Scientist: An aspartate sits in a loop of our target, a nitroreductase from Pontibacter, beside a helix bearing alanine, arginine and valine. The target sequence is: MATSTENKIAVHQLIESRWSPRAFTNESVSEEQMETLFEAARWAPSAMNEQPWRFIYATKENREAFDKLFSCLVEGNSWAKNASALFITVAKKNYDFNGKLNSVALHDVGLATGNILLQATDMGLHVHLMGGYDAARAQVVLGIPEGFEPVAMGAVGYAGDPESLPEGLKTRELAPRQRKPLSELAFKGEWNQQ

The starting design, an 88-residue minibinder, is: GKPTPKEAKEAEKELNAILKKLKKLYKVAKAGGASDKLEKRVFRIYARAIKLEVPNPQYDKLFLKIRKVYFPYKEVYAEWKVAKAAAQ

Structure prediction before any mutation:
Amino acid sequence: MATSTENKIAVHQLIESRWSPRAFTNESVSEEQMETLFEAARWAPSAMNEQPWRFIYATKENREAFDKLFSCLVEGNSWAKNASALFITVAKKNYDFNGKLNSVALHDVGLATGNILLQATDMGLHVHLMGGYDAARAQVVLGIPEGFEPVAMGAVGYAGDPESLPEGLKTRELAPRQRKPLSELAFKGEWNQQ
Amino acid sequence: GKPTPKEAKEAEKELNAILKKLKKLYKVAKAGGASDKLEKRVFRIYARAIKLEVPNPQYDKLFLKIRKVYFPYKEVYAEWKVAKAAAQ
């Protein structure tokens, strides 16, 4: 990993090493491995312990379900056809106890998804999250009921050879990882960006 | 179940009609006519297009034409929502 050597702050190796490949091998991902990812998600915190996250997934062994999920992706994410599994995250919009809008439902789904990313990394898997999908199609073809909304899709697999990607995607796959300076992201006391 | 040839042909006719209608609604939105009411109409016909295309994969290319109008429409609607919120 290429990082600045000045003022480096150490974090857990899973956080540093996690990355989002587009190239995947044809190695299978098992139902048990997918269940492990969603177990990690299940332990995320949530407001009022609402647990507003839902997941719909398929491994390539379930070809019909996999193709249904894939049909929701836009053309720019066609590379995800080669992933070993696909999933979609869904948010329950309202609290059960009072029916009111849960204004942090999407935030809490993001926390659960973060657990998936780290759990996958620990298992030697990789996850690529995608915002480029047809949410209306997902609601229709996956039977997502009123009161729930799609949040993001994800591709799961073992990292493959970037040479298997079209040139534009290969270039992005091989680009050094970059992060904004901490001073642009975290401010003491009040908004303060230099 | 798979649709009969007659049902598949009727799906094509309806998908073409949806494409024409969606293009008209998109022009309305671009011309300053975006609204929550228009969004409900657009979603209804787009959801219908999805339900027609799913059992009729031979029309995937026609559905992609519909999608190419739908996504630009969604951009216009999203911009309208931001502008509406700022004016309140």

How do they meet?

Colleague: Every structure and every effect on binding here is computed, not measured. That aspartate, target Asp134, meets Tyr46 from the binder's second helix and Arg67 and Phe71 from its third. The second helix also lies against target Ala136, Arg137 and Val140.

Scientist: What does mutating binder glutamate 39 to histidine do? It sits in the second helix, with no stable target contact.

Colleague: It is predicted to boost binding greatly, and this variant becomes the template, the design on which new mutations are made. His39 makes no stable contact either, so the contacts don't explain the gain.

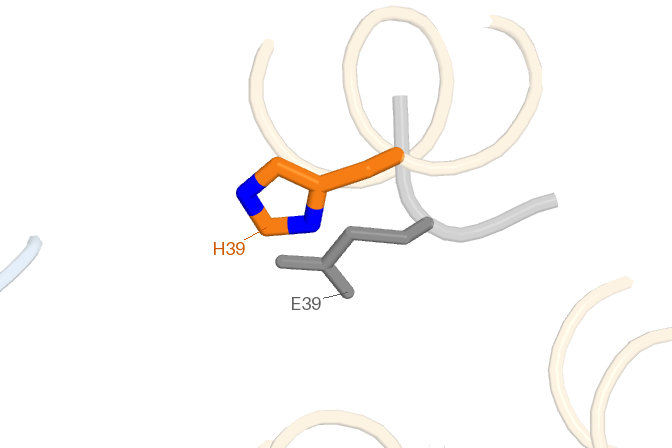
Binder glutamate 39 to histidine, with the old side chain gray and the new orange; target residues, blue in close-ups, are too distant to appear. Dashes in these pictures mark polar contacts in a single prediction; the discussion ignores those that don't recur across predictions.

Scientist: How about phenylalanine 43 to methionine with arginine 67 to phenylalanine? The ring rests on target Ala136, and the arginine forms a salt bridge with target Asp134.

Colleague: That is a large predicted loss, with no reliable placement of the binder. Giving up both a flat packing surface and a polar partner for the aspartate may be responsible.

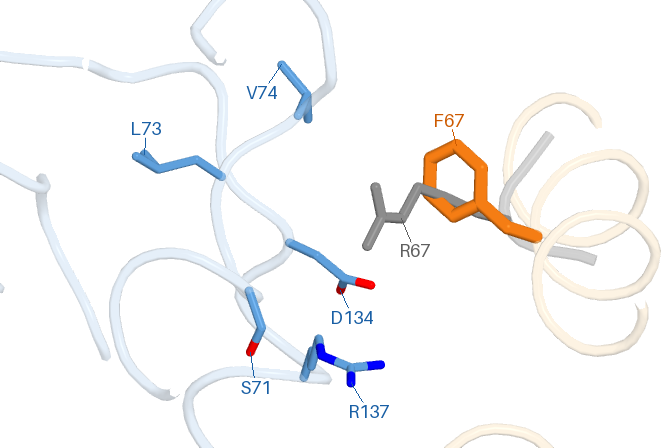
Binder arginine 67 to phenylalanine, near target Val74, Asp134 and Arg137.

Scientist: And phenylalanine 43 to tyrosine with isoleucine 50 to asparagine? Both touch target Ala136, and the isoleucine also covers target Arg137 and Val140.

Colleague: The calculation strongly disfavors the pair and leaves the binding arrangement uncertain. Both mutations add polarity, which probably suits the target's alanine and valine poorly.

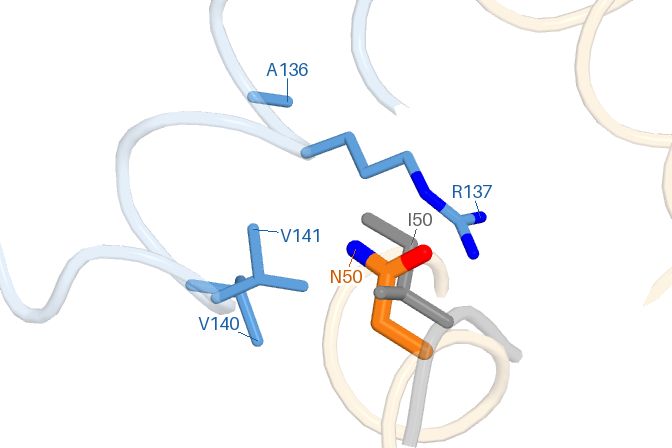
Binder isoleucine 50 to asparagine, overlaid on the template's pose beside target Ala136, Arg137 and Val140.

Scientist: Binder Phe71 lies against target Val74 and Asp134. What follows from changing phenylalanine 71 to isoleucine?

Colleague: Binding is predicted to weaken sharply. Ile71 keeps no lasting contact, presumably because its shorter, branched side chain cannot reach the loops as the ring does.

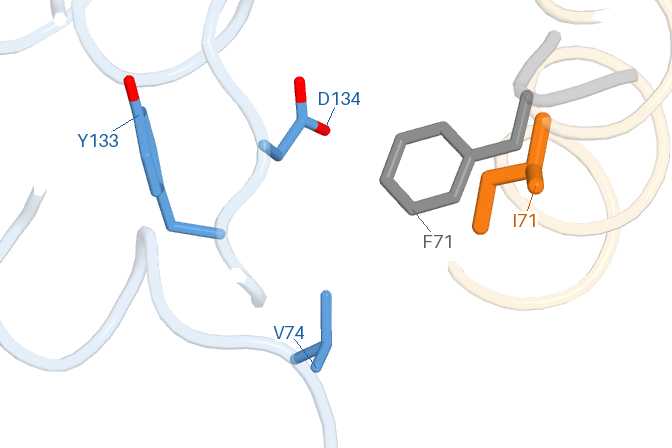
Binder phenylalanine 71 to isoleucine, with target Val74, Tyr133 and Asp134.

Scientist: What about arginine 67 to glutamine alone? The arginine pairs with target Asp134 but also sits near the like charge of target Arg137.

Colleague: It comes out far behind in the prediction, without a dependable pose. In this template, losing the salt bridge seems to cost more than easing the repulsion returns.

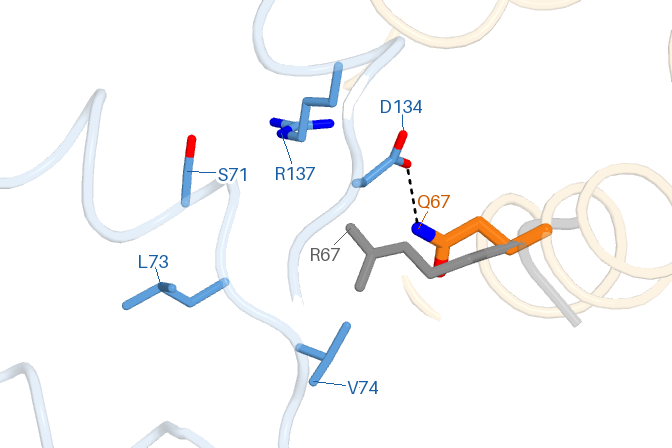
Binder arginine 67 to glutamine, beside target Asp134 and Arg137.

Scientist: Suppose arginine 67 to glutamine comes with leucine 19 to lysine and lysine 37 to glutamate. Those two, in the first and second helices, have no regular target partner.

Colleague: The predicted loss is again large. Gln67 does hydrogen-bond to target Asp134, while Lys19 and Glu37 stay out of contact. That bond is apparently not enough here.

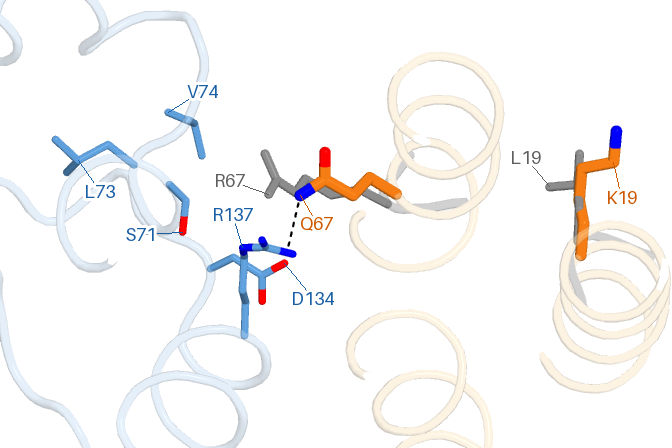
Binder arginine 67 to glutamine and leucine 19 to lysine, with target Asp134 and Arg137.

Scientist: Take isoleucine 50 to alanine with phenylalanine 63 to tyrosine. The isoleucine spans target Ala136, Arg137 and Val140; the phenylalanine, in the third helix, grazes target Asp134 and Arg137.

Colleague: Together they are predicted to diminish binding greatly, and no clear complex emerges. Alanine probably leaves a gap against the target helix, though the added hydroxyl could also contribute.

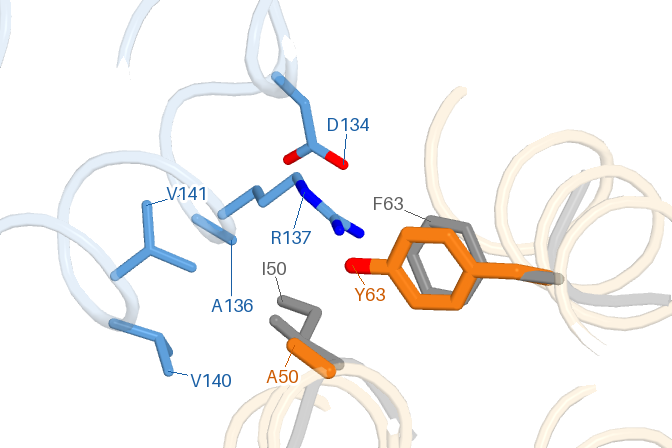
Binder isoleucine 50 to alanine and phenylalanine 63 to tyrosine, overlaid on the template's pose near target Asp134, Arg137 and Val140.

Scientist: What of isoleucine 50 to leucine, valine 54 to phenylalanine and phenylalanine 63 to leucine? All three border target Arg137, and the valine also brushes target Val141.

Colleague: This variant is heavily disfavored by the calculation, with its position on the target unresolved. All three stay hydrophobic, so shape probably matters, but no single mutation can be blamed.

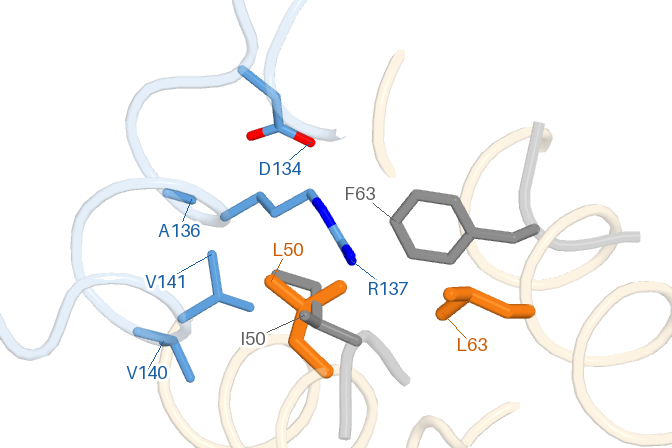
Binder isoleucine 50 to leucine and phenylalanine 63 to leucine, with target Asp134, Arg137 and Val140.

Scientist: Back at the ring on target Val74 and Asp134, how does phenylalanine 71 to leucine fare?

Colleague: Predicted binding falls steeply. Like isoleucine, leucine loses hold of both residues, suggesting that this spot needs the reach and broad face of a ring.

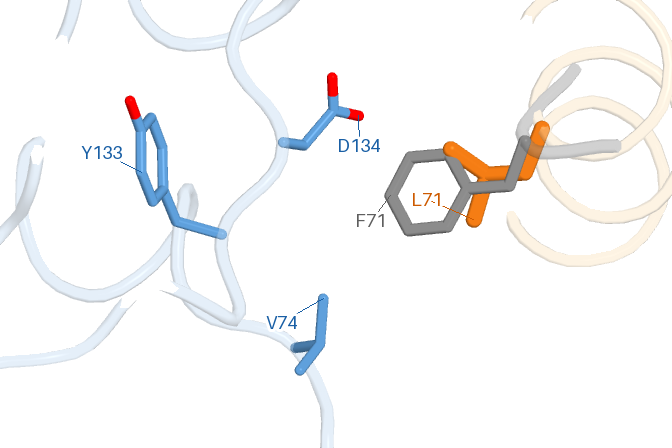
Binder phenylalanine 71 to leucine, with target Val74, Tyr133 and Asp134.

Scientist: And alanine 47 to proline, in the second helix? The alanine only skims target Val140.

Colleague: It brings a large predicted loss. Pro47 still skims that valine, but binder Phe43 and Tyr70 both lose their packing against target Ala136. Proline lacks the backbone hydrogen that a helix uses for bonding, so it may distort the binding face.

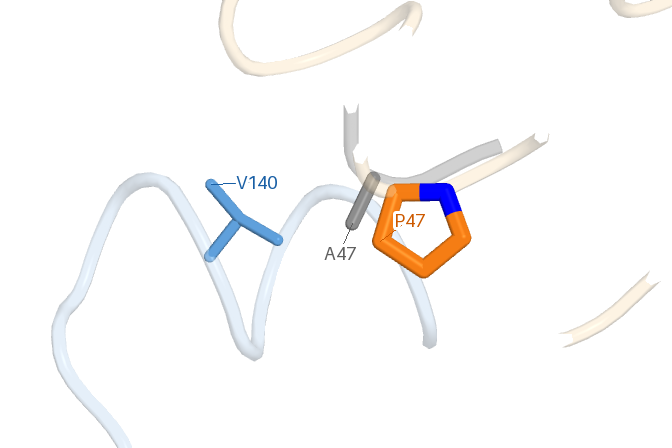
Binder alanine 47 to proline, beside target Val140.

Scientist: Consider tyrosine 46 to glutamine, glutamate 53 to aspartate and lysine 74 to methionine. The tyrosine hydrogen-bonds to target Asp134 and lies on target Ala136, the glutamate forms a salt bridge with target Arg137, and the lysine just reaches target Ala135.

Colleague: The prediction puts this variant far behind, with no trustworthy pose. Shorter side chains at 46 and 53 may fall short of their charged partners, although the three effects cannot be separated.

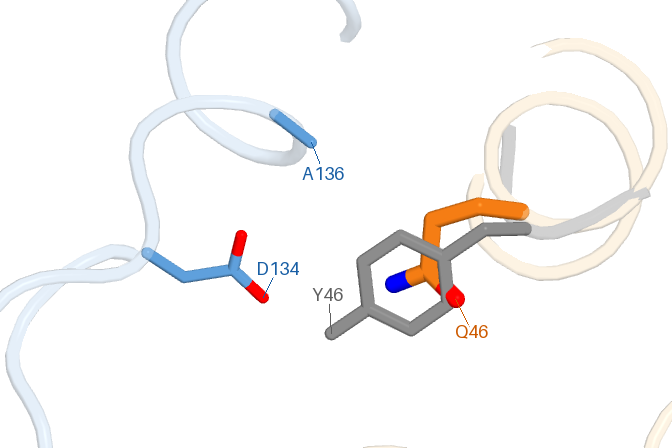
Binder tyrosine 46 to glutamine, overlaid on the template's pose with target Asp134 and Ala136.

Scientist: What happens with phenylalanine 43 to lysine, valine 54 to leucine and arginine 67 to glutamine? The originals meet target Ala136, the edge of target Val141, and target Asp134, respectively.

Colleague: Binding is predicted to weaken greatly, and the binder finds no definite seat. Putting a charge in place of a nonpolar contact plausibly compounds the loss of the salt bridge.

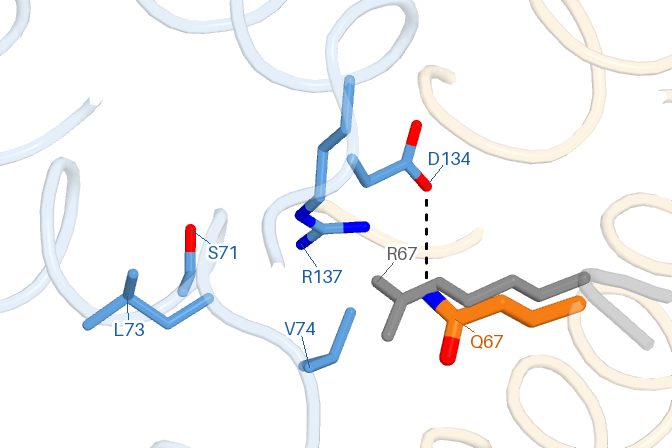
Binder arginine 67 to glutamine, near target Ser71, Asp134 and Arg137.

Scientist: And valine 54 to leucine with lysine 74 to glutamate? Both make glancing contacts, the valine with target Arg137 and Val141, the lysine with target Ala135.

Colleague: That is a predicted loss, though a less severe one. Leu54 keeps the same light contacts, while Glu74 has none that persists. The charge reversal may matter, but so may the bulkier leucine.

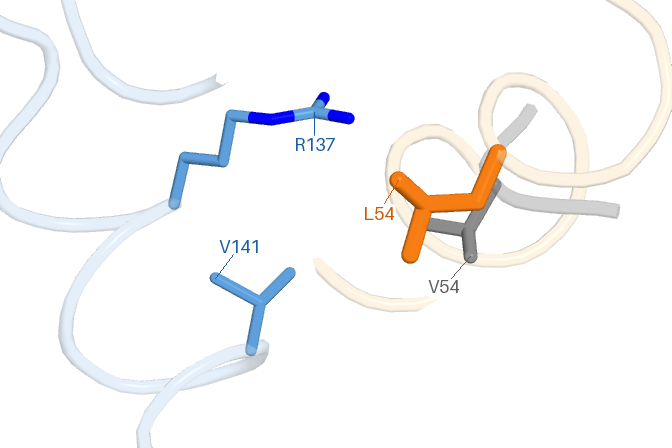
Binder valine 54 to leucine, with target Arg137 and Val141.

Scientist: How about proline 55 to lysine with arginine 67 to glutamine? The proline, in the second helix, has no stable target contact; the arginine has its salt bridge to target Asp134.

Colleague: The pair is predicted to strengthen binding, and both mutations join His39 in the template. Gln67 hydrogen-bonds to target Asp134 without placing a positive charge near target Arg137. Since the glutamine alone is disfavored, Lys55 makes the difference in this pairing, despite staying off the target. Perhaps removing proline steadies the helix enough for a neutral partner to serve.

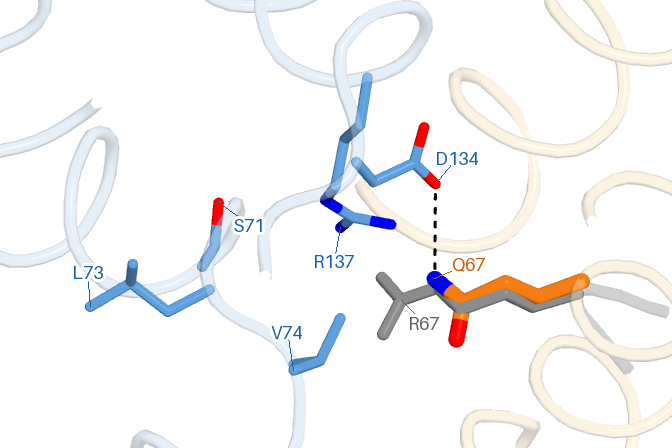
Binder arginine 67 to glutamine, with target Val74, Asp134 and Arg137.

Scientist: On that template, what about phenylalanine 63 to tyrosine with glutamine 67 to tyrosine? The phenylalanine grazes target Asp134 and Arg137, and the glutamine holds that hydrogen bond.

Colleague: The calculation disfavors them by a wide margin. Tyr63 hydrogen-bonds to target Arg137 and Tyr67 leans on target Asp134, but binder Phe71 loses both its contacts, and binder Ile50 leaves target Ala136. The extra bulk may push these neighbors away.

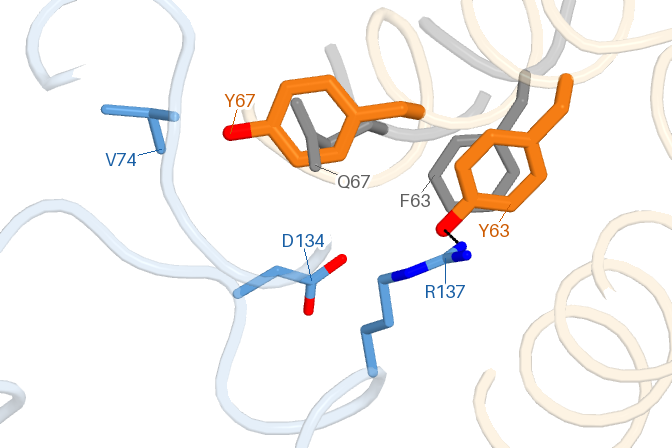
Binder phenylalanine 63 to tyrosine and glutamine 67 to tyrosine, with target Val74, Asp134 and Arg137.

Scientist: What do isoleucine 50 to phenylalanine and lysine 51 to asparagine do? Both originals press against target Val140.

Colleague: They are predicted to diminish binding sharply, leaving the pose in doubt. A ring may be too large where isoleucine fits, and asparagine lacks lysine's long nonpolar stem.

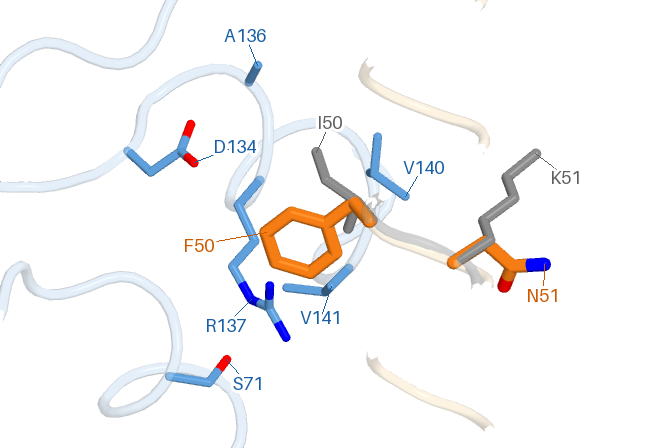
Binder isoleucine 50 to phenylalanine and lysine 51 to asparagine, overlaid on the template's pose near target Ala136, Arg137 and Val140.

Scientist: And leucine 19 to lysine, lysine 51 to arginine and aspartate 60 to lysine, one in each helix? Only Lys51 has a regular partner, target Val140.

Colleague: This variant comes out ahead in the prediction and becomes the template. Arg51 only brushes that valine, and Lys19 and Lys60 make no lasting contact. The binder grows more positive, but the contacts don't account for the gain.

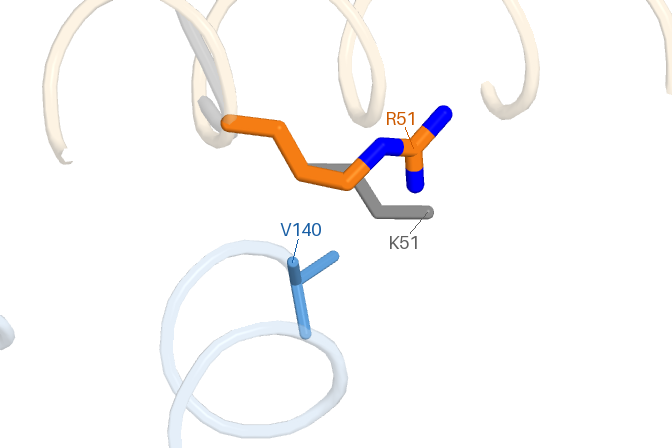
Binder lysine 51 to arginine, beside target Val140.

Scientist: Which design is best overall?

Colleague: That one, predicted to bind far better than the start. It carries Lys19, His39, Arg51, Lys55, Lys60 and Gln67: GKPTPKEAKEAEKELNAIKKKLKKLYKVAKAGGASDKLHKRVFRIYARAIRLEVKNPQYKKLFLKIQKVYFPYKEVYAEWKVAKAAAQ

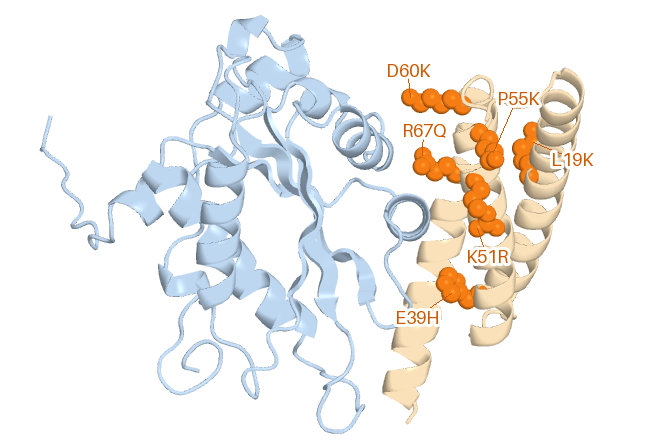
The final complex, with the target pale blue, the binder pale orange and side chains that differ from the start as orange spheres.

Scientist: So what does this target want from a binder?

Colleague: The predictions favor aromatic rings at binder positions 43, 46 and 70 around target Ala136, isoleucine at 50 across target Ala136, Arg137 and Val140, and phenylalanine at 71 against target Val74 and Asp134. They also favor partners for the site's charges: binder Glu53 for target Arg137, and hydrogen bonds from binder Tyr46 and Gln67 for target Asp134. That glutamine beats arginine only in variants where lysine replaces binder Pro55, so positions outside the interface deserve attention too.

They disfavor leucine or isoleucine at 71 and proline at 47. On the less direct evidence of combined mutations, they also argue against replacing binder Phe43, reshaping Ile50, shortening Tyr46 and Glu53, or crowding position 67 with a ring.